Biochemist: The starting design is a 64-residue minibinder: MSEPEELLRIFLRMDSEQRRYILRYVLLGDESPKARRAVRRARRRFRDEDEFRRFLRVLRNRFH

Its target is a putative bacterial metal-dependent hydrolase: MLSSSDRRIYIEKIRQLPSQVRELVGELTDEQLYTHFLEGEWSVAQNVHHLVDSHMNTYIRMKLMLTEERPTLKPYDQAKWAELPDYQLPIETSLKLLEALHERWTALFESLSYEQWQHTGYHPEVGQIRVDDLLKSYAEHGEAHLDQIQRTLAAQ

How does the binder sit?

Structural biologist: Every structure and binding verdict here comes from prediction, not measurement. The binder's second helix gathers R20, L23, R24 and L28 around target V126, on a strand. Its fourth helix and tail make another patch, where the terminal H64 lies against target Y76, Q78 and H141. Each step modifies the best design so far, the parent.

Biochemist: Is combining L28A, R57Y and H64L harmful or helpful?

Structural biologist: Very harmful, by prediction. No reliable binding arrangement emerges. The substitutions shorten L28, which rested on target V126 and I129, and remove the histidine that hydrogen-bonded to target Q78 and Y138, but none of the three can be blamed individually.

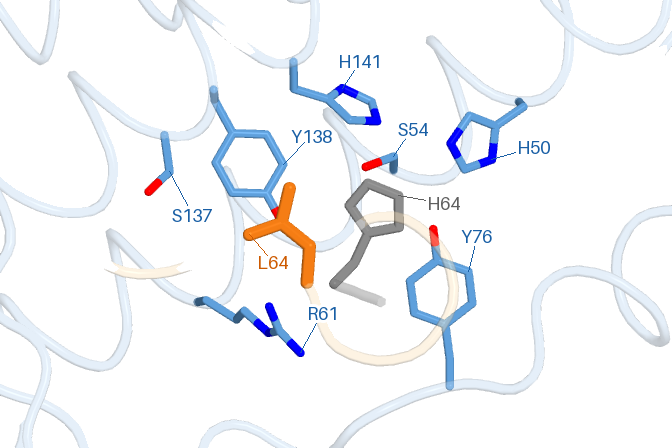
H64L, with the old side chain gray, the new one orange, and target residues including R61, Y76, Y138 and H141 blue. These views use one predicted model apiece and draw its polar contacts as dashes; the text goes by what most predictions agree on, which may be fewer bonds.

Biochemist: Does the L27Q, R57A, N61M variant lose affinity for the target?

Structural biologist: No, predicted affinity is about the same, so the parent stays. Position 27 keeps its backbone hydrogen bond to target S137. A57 removes a positive charge near target R151, and M61 settles against target A144, H145 and Q148. Any benefit may be offset by binder H64 losing its backbone bond to target R61.

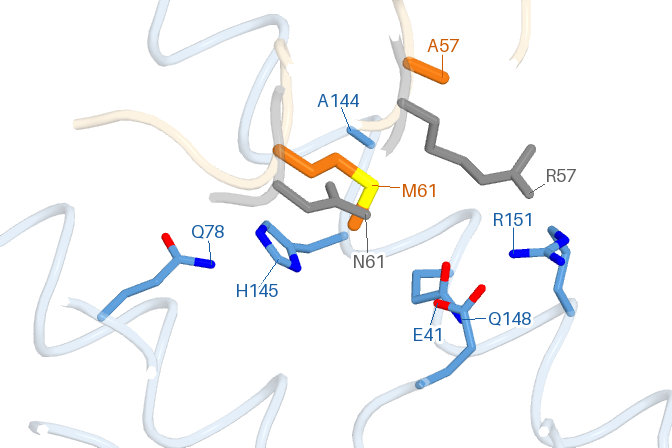
N61M and R57A, with target A144, H145, Q148 and R151.

Biochemist: Might H64I be expected to bind more poorly?

Structural biologist: No; it should bind far better, and it becomes the parent. Isoleucine gives up several histidine contacts but retains the backbone bond to target R61 and packs against target Y138, while binder S2 meets target E39. This spot may prefer a hydrophobic group to a polar ring that is costly to take out of water.

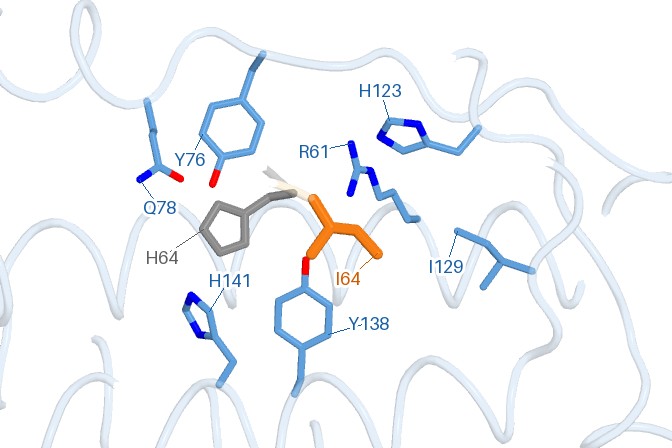
H64I, with target R61, H123, Y138 and H141.

Biochemist: Does G29Y help or harm?

Structural biologist: It does great harm to predicted binding. The glycine only grazed target K136, whereas tyrosine forms a backbone bond to it and contacts target S137 and E140. However, the binder shifts, parting L23 from target V126 and breaking L27's bond to target S137. This loop may need glycine's flexibility.

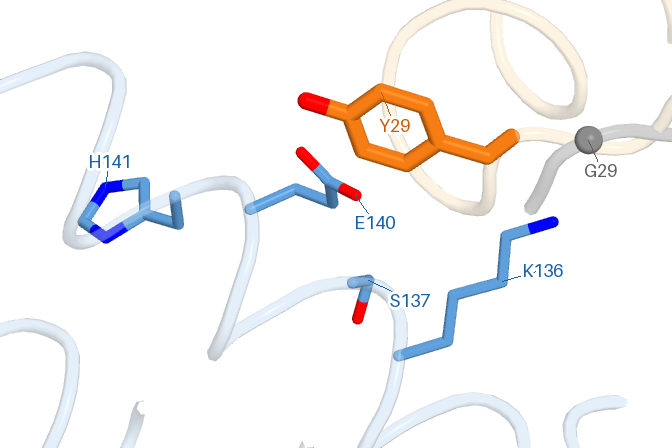
G29Y, with target K136, S137 and E140.

Biochemist: Does R24K cost affinity?

Structural biologist: Yes, a large loss is predicted. Arginine hydrogen-bonds to the target backbone at V126 and Q128; lysine holds V126 but loses Q128. The charge is unchanged, so arginine's broad, forked tip probably matters for bridging the strand.

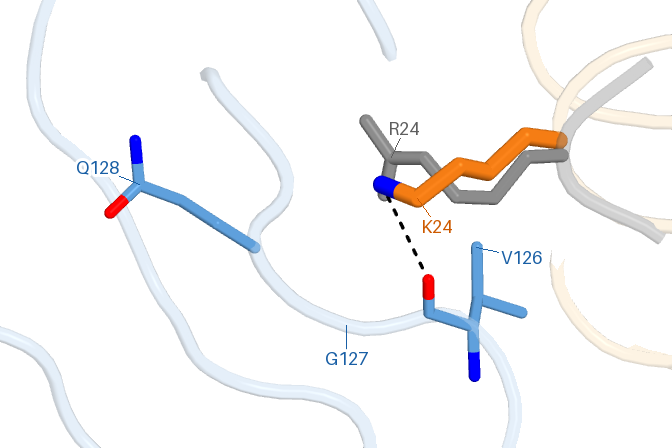
R24K, with target V126, G127 and Q128.

Biochemist: Would you expect poorer binding from R20A?

Structural biologist: Yes, poorer binding is expected. R20 hydrogen-bonds to target Y122 and the backbone of P124, and leans on V126. Alanine can make neither bond and merely brushes target E125 and V126.

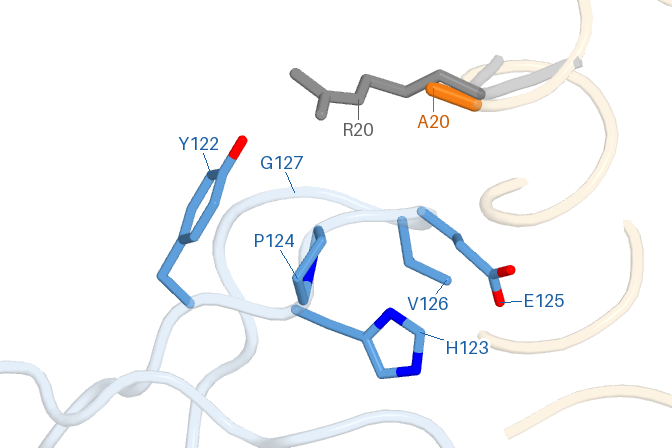
R20A, with target Y122, P124, E125 and V126.

Biochemist: Is L23G helpful or harmful?

Structural biologist: Severely harmful, the prediction suggests. Leucine's packing against target V126 all but disappears. Binder L28 also moves from target V126 to I129, and binder I64 loses its bond to target R61. Besides leaving a gap, glycine may loosen the helix.

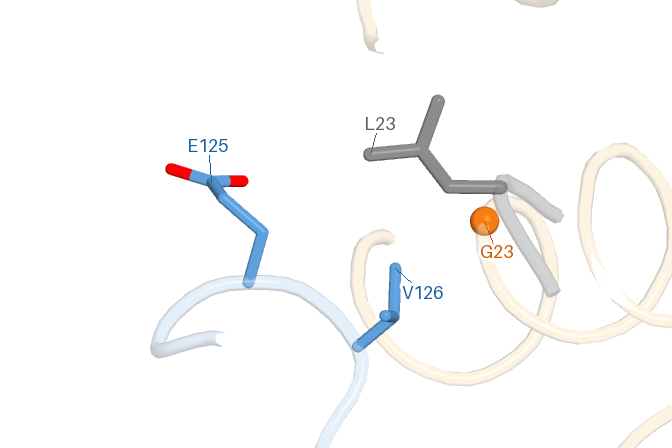
L23G, with target E125 and V126.

Biochemist: Is affinity lost with R24N, N61Y and I64E together?

Structural biologist: Yes, computed affinity falls sharply, and the binder cannot be placed with confidence. Asparagine is probably too short for R24's bridge, glutamate puts a charge where isoleucine met target Y138, and tyrosine replaces a hydrogen-bond partner of target Q148. Their effects cannot be separated here.

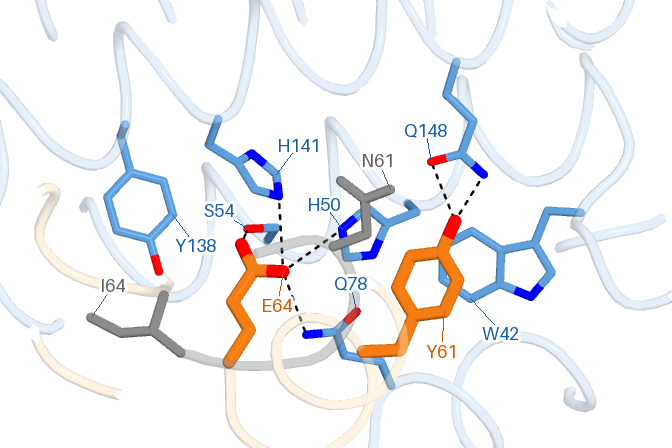
I64E and N61Y, with target Q78, Y138, H141 and Q148.

Biochemist: Might the R20A, L27G, L28A variant bind more poorly?

Structural biologist: Yes, far poorer binding is expected, with no dependable model of the complex. R20A was already unfavorable alone. Trimming L28, which in this parent touches target V126 and D133, and putting glycine in the helix plausibly add to the damage.

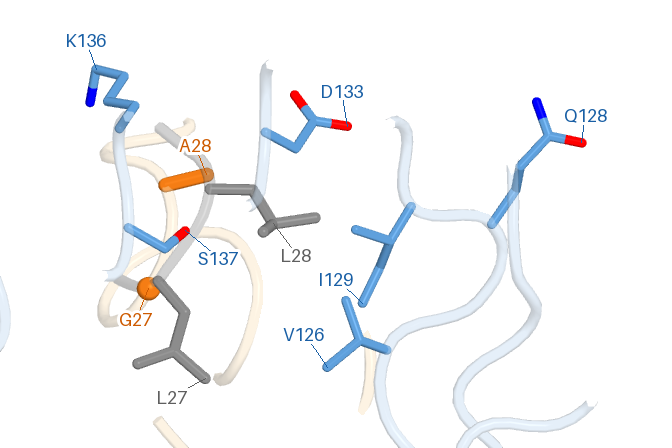
L28A and L27G, with target V126, I129, D133 and S137.

Biochemist: Which way does R24Y go?

Structural biologist: Toward much weaker predicted binding. The placement is too uncertain to assign tyrosine any contacts, but a rigid ring with one hydroxyl seems unlikely to reproduce arginine's bonds to the backbone of target V126 and Q128.

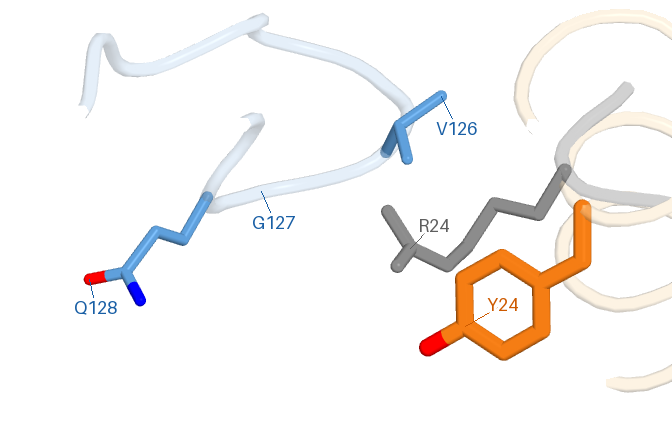
R24Y, with target V126, G127 and Q128.

Biochemist: Does the L23T variant lose affinity?

Structural biologist: Yes, modelled affinity drops, though less than with glycine. Threonine hardly reaches target V126, which leucine packed against. Binder P4, F63 and I64 pick up other contacts, but these apparently cannot make up for the longer hydrophobic side chain.

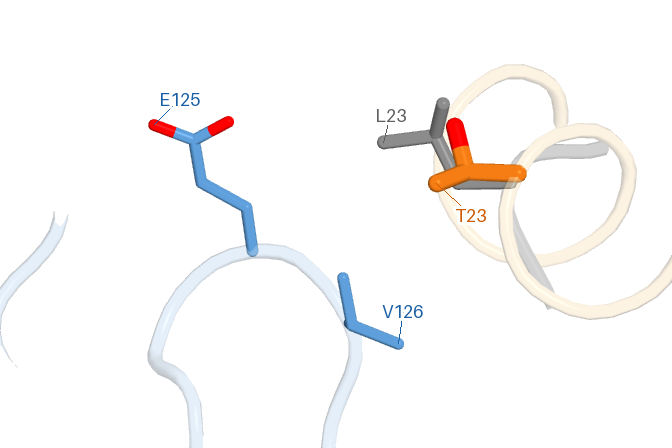
L23T, with target E125 and V126.

Biochemist: Should I64L weaken binding?

Structural biologist: No; predicted binding is similar, and I64 stays. Leucine preserves the backbone bond to target R61 and the contact with Y138, adding target H123. Either aliphatic residue seems to fit, which suggests that the first step's trouble came from L28A, R57Y or both.

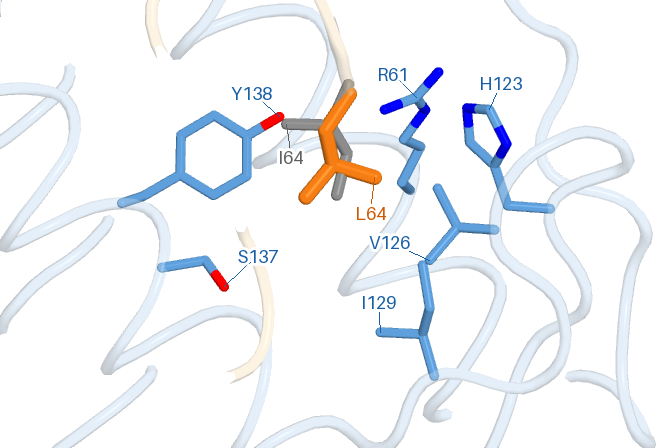
I64L, with target R61, H123 and Y138.

Biochemist: Is F63A harmful or helpful?

Structural biologist: Helpful, by prediction, and it is carried forward. Phenylalanine lay against target E125; alanine instead nestles by target Y76 and Q78, making a backbone bond to Q78. Among other gains, binder N61 adds a backbone bond to target H145. Losing the ring may let the tail seat more closely.

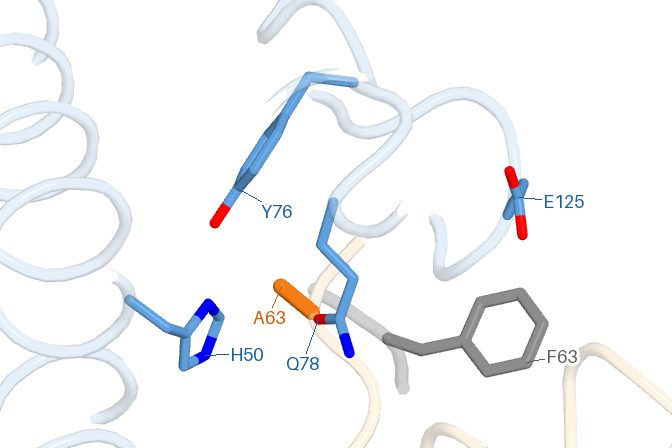
F63A, with target Y76, Q78 and E125.

Biochemist: Does affinity fall with R57W?

Structural biologist: Yes, a loss is predicted. Tryptophan removes the like-charge pairing with target R151 while still touching it, and also contacts target Q148. Binder N61, however, loses its hydrogen bond to Q148, so the bulky ring may be disturbing a neighbor.

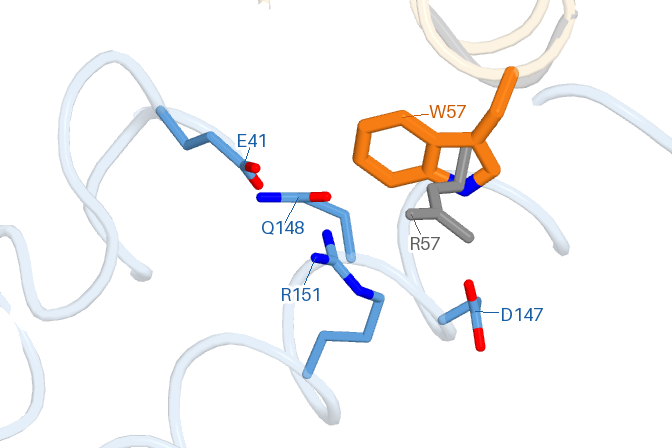
R57W, with target Q148 and R151.

Biochemist: Might S16K, L27H and N61L together bind more poorly?

Structural biologist: No; better binding is expected, and all three enter the parent. K16 just brushes target P124, where serine had no lasting contact, and H27 keeps the backbone bond to target S137. L61 trades asparagine's hydrogen bond to target Q148 for packing along target A144, H145 and Q148. That is a tempting explanation, but leucine is not tested alone, and methionine made similar contacts in a combination that brought no gain.

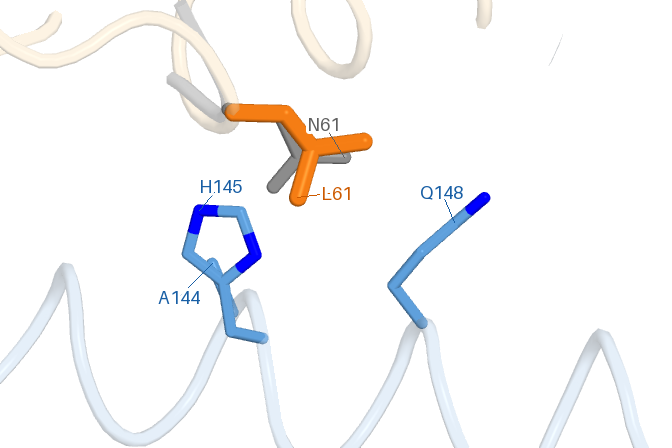
N61L, with target A144, H145 and Q148.

Biochemist: Does L61W help or hurt?

Structural biologist: It hurts predicted binding. Tryptophan reaches target E41 but gives up target A144 and the backbone bond to Q78, while binder I64 comes away from target H123. The ring is probably too large to sit as leucine does.

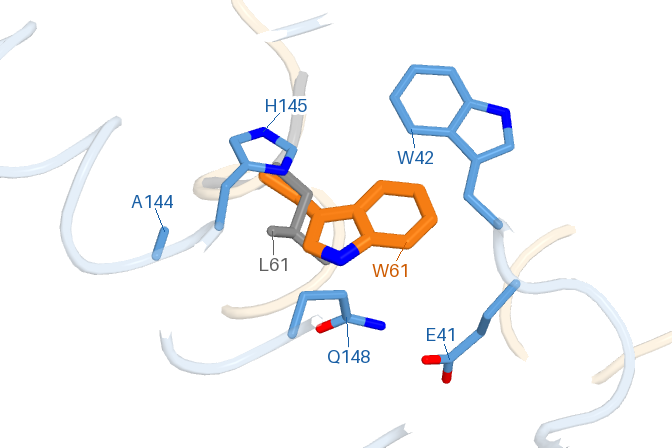
L61W, with target E41, A144, H145 and Q148.

Biochemist: Does the R62N variant lose affinity?

Structural biologist: No, computed affinity is essentially preserved, and the parent is unchanged. Both residues only skim target Q78, so this loop side chain seems to contribute little.

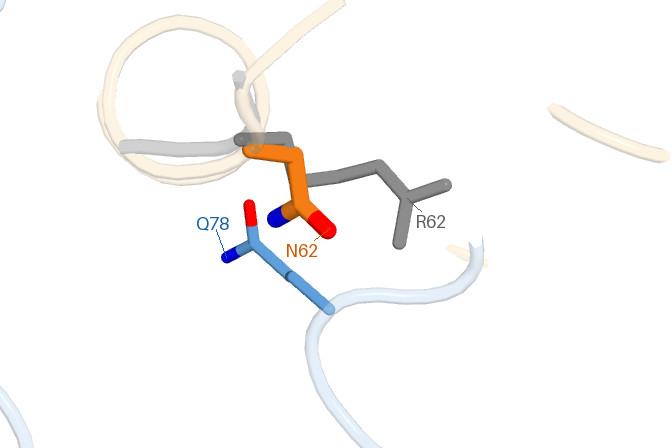
R62N, with target Q78.

Biochemist: Would L61P be expected to bind less well?

Structural biologist: Yes, weaker binding is expected. Proline still touches target H145 and Q148 but loses A144, and a backbone bond switches from target Q78 to H141. Its constrained backbone may distort the end of the binder's helix.

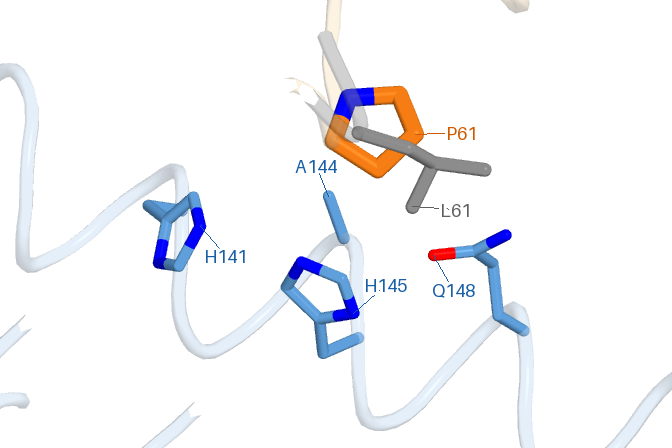
L61P, with target H141, A144, H145 and Q148.

Biochemist: Which design comes out best?

Structural biologist: The one carrying S16K, L27H, N61L, F63A and H64I, predicted to bind far better than the start, with a confidently modelled interface: MSEPEELLRIFLRMDKEQRRYILRYVHLGDESPKARRAVRRARRRFRDEDEFRRFLRVLRLRAI

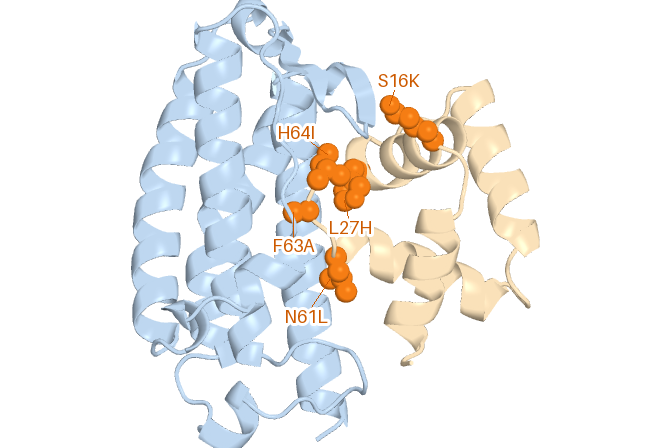
The whole final complex, with the target pale blue, the binder pale orange, and side chains that differ from the start as orange spheres.

Biochemist: What does this target want from a binder?

Structural biologist: The predictions favor a helix that surrounds target V126. Arginines at binder positions 20 and 24 supply hydrogen bonds to the target backbone, and even lysine is a poor replacement at 24. Leucine at 23 supplies hydrophobic packing, as leucine at 28 probably does, though it is only changed in combinations. Position 27 bonds through its backbone and appears more tolerant.

At the binder's other end, they favor isoleucine or leucine at 64 and a small residue, alanine, at 63. Leucine suits 61, against the target helix bearing A144, H145 and Q148, better than tryptophan or proline does, while 62 accepts arginine or asparagine.

They argue against shortening the side chains around target V126, and against tyrosine at binder position 29 or tryptophan at 57. Both rings gain contacts of their own while neighbors lose theirs, so a substitution is best judged by what happens across the whole interface.